A nanobody against flagellar protein FlbD

A lone tyrosine stands among the mostly aliphatic side chains of this site, offering a ring to lean on and a hydroxyl for hydrogen bonding. The target is flagellar protein FlbD from Lachnospiraceae, possibly a single domain of it, and the binder is a 121-residue nanobody. All structures and outcomes here come from computation, with nothing measured in the laboratory.

Target sequence: MIELIRLNGECLYVSYLQILSVEKIPETKVKLTTGDYYIVKNTLEDIEDQIKRFLHDVLLSGKVAVSDDGCE

Starting nanobody: QVQLVESGGGLVQAGGSLRLSCAASGYLSSNAVMGWFRQAPGKEREGVAAMALLLDIPLYADSVKGRFTISRDKGKNTVYLQMDSLKPEDTATYYCAALTLSGDGTLYYHWGQGTQVTVSS

The predicted pose of the binder on its target:
């Protein structure tokens, strides 16, 4: 799961497969396959790191990425 | 309806290099993942390297990190695997794969035919 933090501090968890696009304008805009989009506090680097970690577990180790309770 | 065509395999001496290519034809969603898996006789198929196309994120298995490099040609929907410092244990059939999401949320794996890489000592 990918942890997104909205501008109001609210946590949102999405699957990589739900993400259609990510843009930097100047905040990060994440568009989902549902047609919804969110403006988030996450940097592109943070989102990339989370995607990398998730896909490494799914594709390269056969393990499911552990999603924390912590939207800190 | 994605078709994958691999090329670039062969026989090489240990310490040598090879470059694999995989061309995808047909539609790929923006969040598709293209990559390489390998299988040696008597072993399970294992992931080697992948490229998440959404943000061009490269991924590597620990056993190949620092030796292999995955790259992408956006103009042709083609990914490349540059394999340097090859070892005999890298000998395997290498399969190009594409991971896509259908409109109903179903995950699809598309596989190439495989290309043989043999590293002699």

Numbering runs sequentially along each chain rather than following an antibody scheme. The tyrosine is the target's Tyr16. At the start, the binder's CDR1 meets it and the backbone that follows, CDR2 lies along the helix bearing target Glu48 to Leu55, and CDR3 touches target Leu17. Mutations are always in the binder, and each design is built on and compared with the incumbent, the best so far.

With L54D/I57R, the design ranks far lower and is dropped. In CDR2, Leu54 rested against target Tyr16 and Ile19, and Ile57 against target Glu48, Ile51 and Lys52. The variant has no reliable pose, so its contacts are unknown, but putting charges into these nonpolar contacts is plausibly costly.

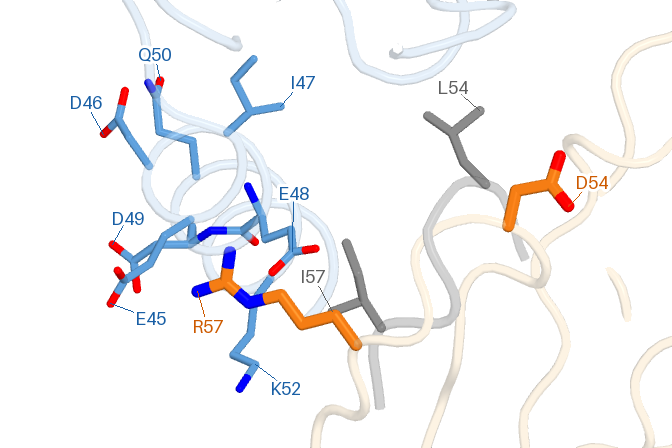
L54D/I57R laid onto the earlier pose near target Glu48 and Lys52, with old side chains gray, new ones orange and target residues blue. Only one of the repeated predictions is pictured each time, with dashes for its possible hydrogen bonds; the description keeps to bonds found in a majority of the models.

L54I/P58T improves the modelled interface and becomes the incumbent. The pose shifts: Ile54 stays against target Tyr16 and gives up Ile19, while the backbones of binder residues 53 and 54 now hydrogen-bond to the tyrosine. Binder Ala52 and Ile57 gain target Leu55. Thr58 only grazes the target, though removing proline may let CDR2 settle differently.

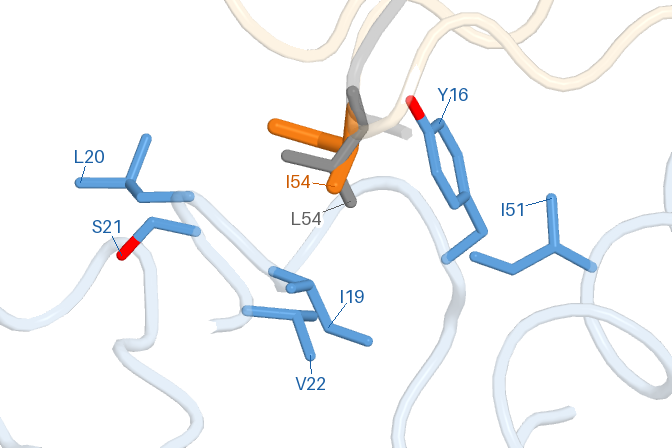
L54I with target Tyr16, Ile19 and Val22.

L53Y/L55A leaves the ranking essentially unchanged, so the incumbent stays. Tyr53 keeps the hydrogen bond to target Tyr16, which uses the binder's backbone and needs no particular side chain. Binder Leu55 only brushed target Val22, Leu44, Glu48 and Ile51, which may explain why alanine is tolerated.

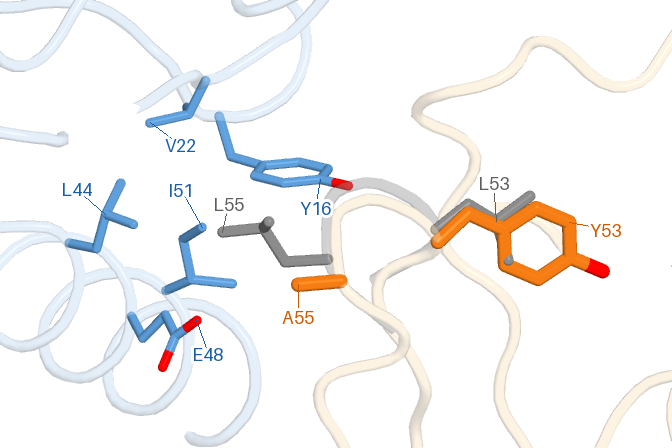
L53Y/L55A with target Tyr16, Val22 and Glu48.

Predicted binding is far weaker with L53V/I57W, and no dependable pose emerges. Binder Ile57 lay among target Glu48, Ile51, Lys52 and Leu55, where tryptophan may be too bulky. A branched valine could also disturb the backbone bond from position 53 to target Tyr16. Neither is kept.

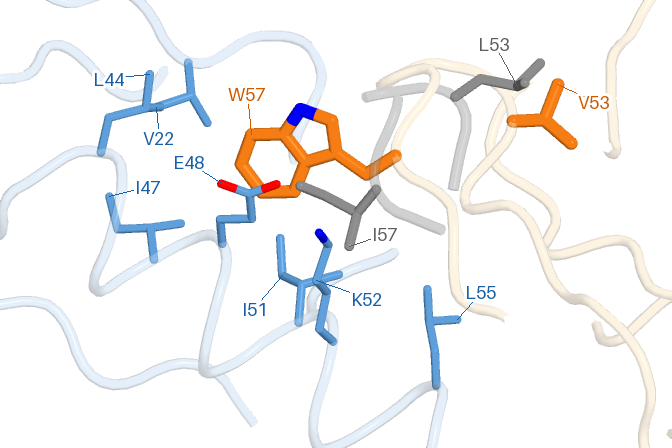
L53V/I57W with target Glu48, Ile51, Lys52 and Leu55.

V33W/I54F comes out far behind in the prediction and is discarded. Val33 in CDR1 touched target Tyr16 and Leu55, and binder Ile54 also leaned on Tyr16. The model cannot place the variant with confidence; added rings on both sides may simply crowd the tyrosine.

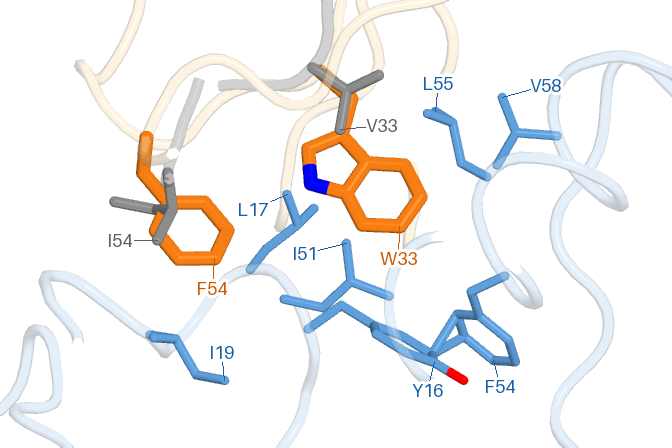
V33W/I54F with target Tyr16, Ile19 and Leu55.

For T58Q/Y109I, predicted affinity falls, and the incumbent holds. Tyr109 in CDR3 reached target Val58, whereas the shorter isoleucine finds no lasting partner. Binder Gln58 stays peripheral. The pose shifts, costing binder Ala52 its contacts with target Tyr16 and Leu55, and binder Leu53 its backbone bond.

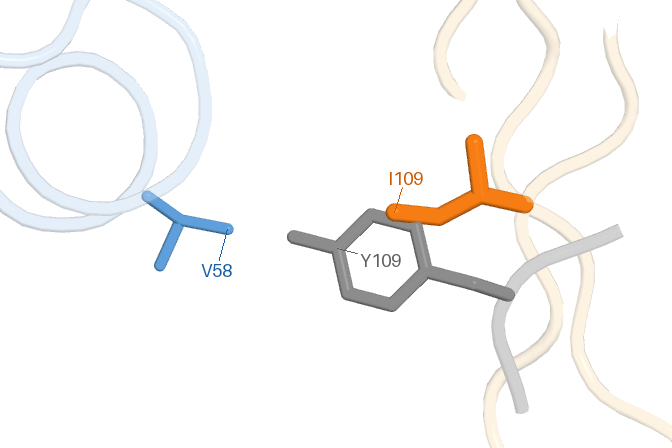
Y109I with target Val58.

S30R/L107P ranks higher and takes over as incumbent. Arg30 in CDR1 lies against target Leu20, which serine only skimmed, probably using the nonpolar stem of its side chain. Pro107 turns a glancing touch on target Leu17 into real packing and may stiffen CDR3. Binder Phe37 also gains target Val58, and binder Leu55 gains Val22. Either mutation could be responsible.

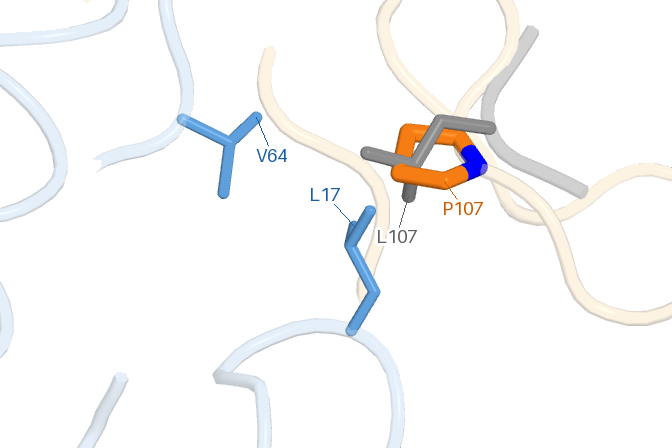
L107P with target Leu17 and Val64.

The modelled interface deteriorates sharply with L99E/L101E, which is rejected. These CDR3 leucines covered target Leu17, with Leu99 also on Phe54. Glu99 hydrogen-bonds to target Tyr16 and Glu101 to Thr33, but the pose shifts and binder Asn31 loses its bonds to Tyr16 and Ile19. The new bonds probably cannot repay the cost of stripping water from carboxylates beside a leucine.

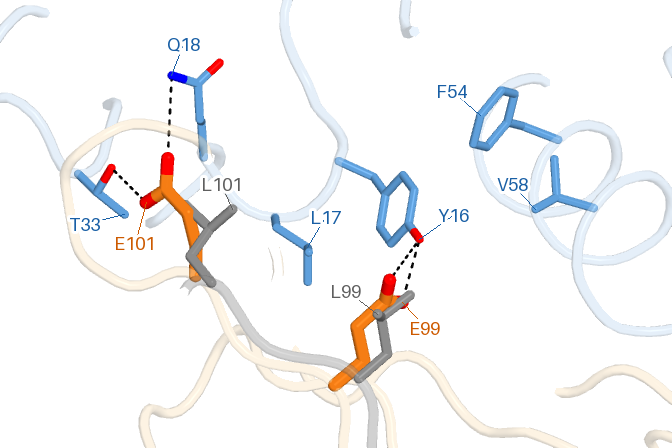
L99E/L101E with target Tyr16, Leu17, Thr33 and Phe54.

V33T/T58P ranks much lower and is set aside. Binder Val33 had been touching target Tyr16, Phe54, Leu55 and Val58. Threonine, similar in size but polar, hydrogen-bonds to Tyr16 and loses the others as the pose moves. The restored proline may share the blame, since binder Ala52 loses target Leu55, a contact that appeared when that proline was removed.

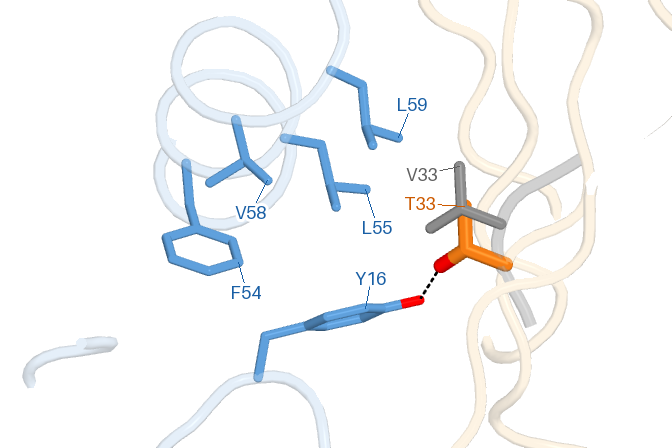
V33T with target Tyr16, Phe54, Leu55 and Val58.

R30I/N31D weakens predicted binding and is not retained. Ile30 makes only faint contact with target Leu20. Asp31 keeps its backbone bond to target Tyr16 but loses Asn31's bonds to the backbone of target Leu17 and Ile19. Asparagine's amide can donate hydrogen bonds to carbonyls and aspartate cannot, a likely reason for the loss.

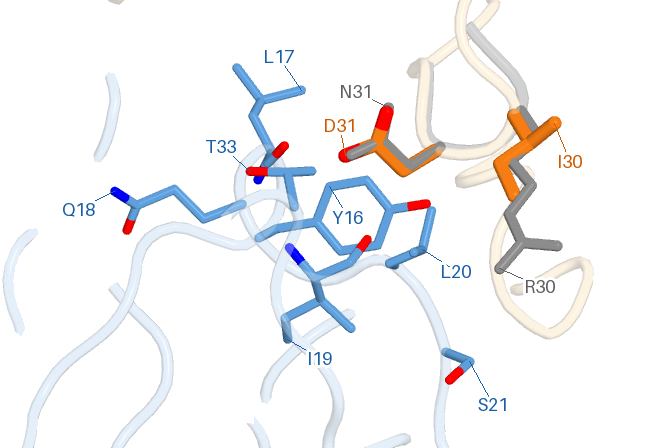
R30I/N31D with target Leu17, Ile19 and Leu20.

A32G/V33I comes out behind in the prediction, leaving the incumbent in place. Gly32 adds a backbone hydrogen bond to target Tyr16, yet Ile33, though larger than valine, loses target Val58. Binder Leu55 also slips off target Val22 and Leu44. The extra carbon may fit poorly, or glycine may loosen CDR1.

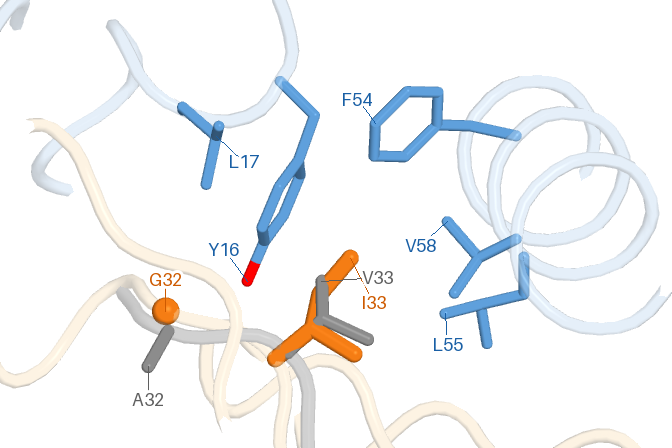
A32G/V33I with target Tyr16, Phe54 and Val58.

Predicted affinity drops with V33L/A50V, so it goes no further. Leu33 keeps target Phe54, Leu55 and Val58 but leaves Tyr16. Val50 in CDR2 touches target Leu55 and Leu59 just as alanine did, while the binder's framework Phe37 loses target Leu59. Extra volume here seems to buy nothing.

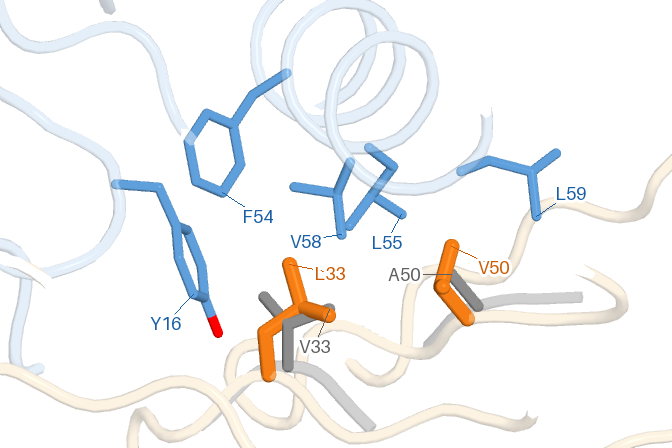
V33L/A50V with target Tyr16, Leu55 and Leu59.

A50M/L55F makes the modelled interface much worse and is abandoned. Met50 trades target Leu55 for Val58, and binder Phe37 loses both target Val58 and Leu59, as if displaced by the longer side chain. Binder Phe55 keeps target Val22 but exchanges Leu44 for Glu48.

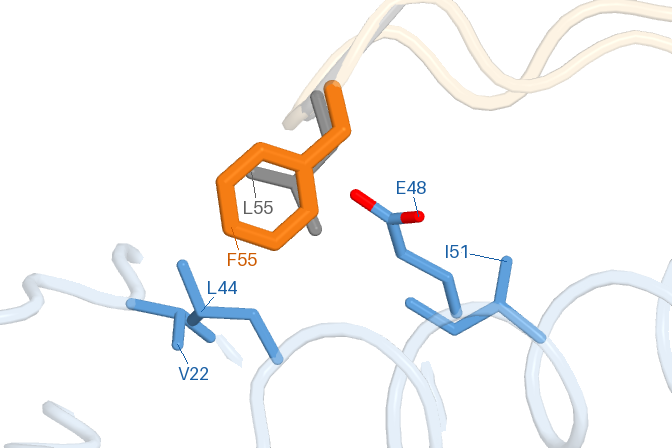
L55F with target Val22, Leu44 and Glu48.

I57F/L99F falls far behind in the prediction and is not adopted. Phe99 extends to target Val58 and Val64, but binder Phe57 loses target Leu55. So does binder Ala52, and the backbone bond from binder Leu53 to target Tyr16 disappears. As with tryptophan, a ring at 57 may hold CDR2 away from the helix.

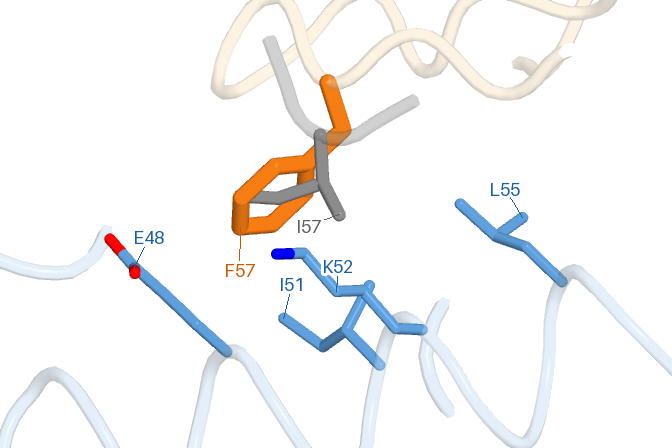
I57F with target Glu48, Ile51, Lys52 and Leu55.

R30H/A50I ranks lower, and the incumbent remains. Locally both look reasonable: His30 adds a hydrogen bond to the backbone of target Leu20, and Ile50 adds target Val58. However, binder Val33 loses target Phe54 and binder Phe37 loses Val58. As with valine and methionine, enlarging position 50 appears to cost its neighbours.

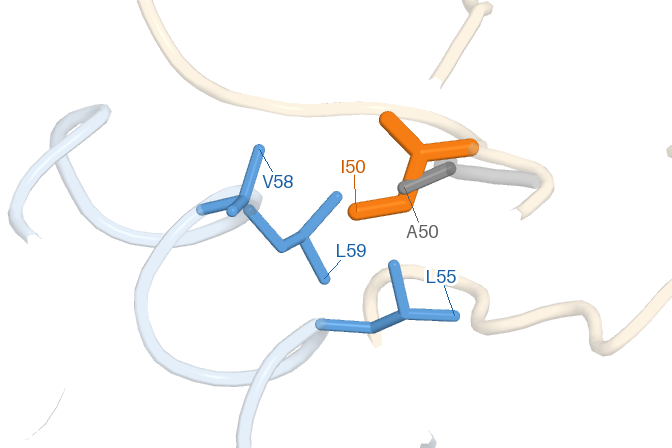
A50I with target Leu55, Val58 and Leu59.

With L55I/L59P, predicted binding is much weaker, and the pair is dropped. Binder Ile55 leaves target Val22 and Leu44 for Glu48. Binder Leu59 spanned target Leu55, His56 and Leu59, of which proline keeps only Leu55. The backbone bonds from binder residues 53 and 54 to target Tyr16 vanish too, suggesting that proline distorts CDR2.

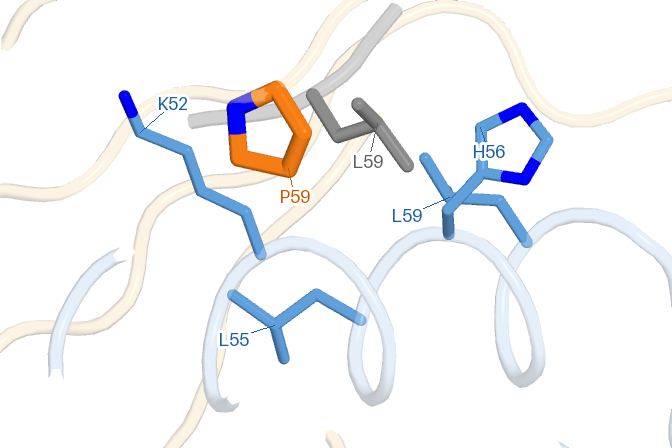
L59P with target Leu55, His56 and Leu59.

R30T/Y109F comes out about level in the prediction, so nothing is carried forward. Thr30 lets go of target Leu20, which suggests that arginine's contact is dispensable. Binder Tyr109, which in the incumbent hydrogen-bonds to the backbone of target Gly62, gives way to a phenylalanine resting on target Val58. That nonpolar contact may offset the losses.

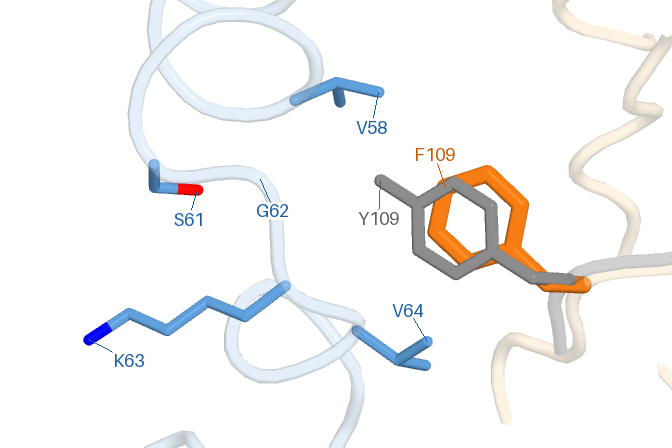
Y109F with target Val58 and Gly62.

I57V/Y109W raises predicted affinity and becomes the incumbent. Val57 keeps target Glu48, Ile51, Lys52 and Leu55 with one carbon fewer. Trp109 exchanges target Gly62 for Val58, which binder Leu99 now reaches too, although binder Phe37 loses it and binder Val33 loses target Phe54. A snugger fit at 57 or a broader ring at 109 could explain the gain.

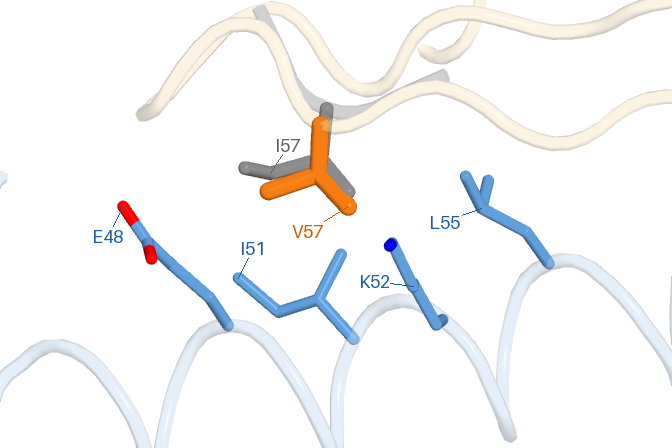
I57V with target Glu48, Ile51, Lys52 and Leu55.

This is the best design overall, carrying S30R/L54I/I57V/P58T/L107P/Y109W. It ranks far above the start, and its interface is predicted with confidence.

Final nanobody: QVQLVESGGGLVQAGGSLRLSCAASGYLSRNAVMGWFRQAPGKEREGVAAMALILDVTLYADSVKGRFTISRDKGKNTVYLQMDSLKPEDTATYYCAALTLSGDGTPYWHWGQGTQVTVSS

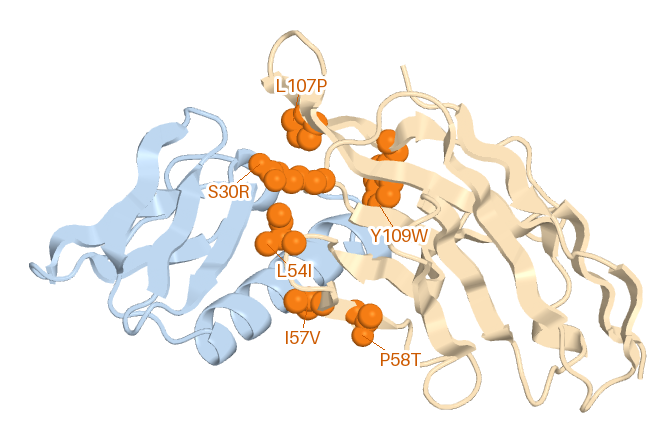
The whole final complex, with the target pale blue, the binder pale orange and side chains that differ from the start as orange spheres.

The predictions favor a binder that surrounds target Tyr16 with backbone hydrogen bonds from positions 31, 53 and 54, and with modest nonpolar side chains: Val33, Ala52 and Ile54. Asn31 supplies an amide for the target backbone at Leu17 and Ile19. Along the target helix from Glu48 to Leu60, they favor alanine at binder position 50, a compact aliphatic residue at 57 and leucine at 59, with Thr58 alongside. Target Leu17 suits the nonpolar Leu99, Leu101 and Pro107 of CDR3, and target Val58 suits an aromatic ring at 109. The side chains at binder positions 30 and 53 appear more forgiving.

Because the mutations came in pairs, each preference is an inference. The patterns to avoid are charges at binder positions 54, 57, 99 and 101, rings at 33, 54 and 57, extra bulk at 33 or 50, and proline at 58 or 59. In these models, a new hydrogen bond or a larger side chain seldom pays when it unsettles the fit around target Tyr16 and the neighbouring helix.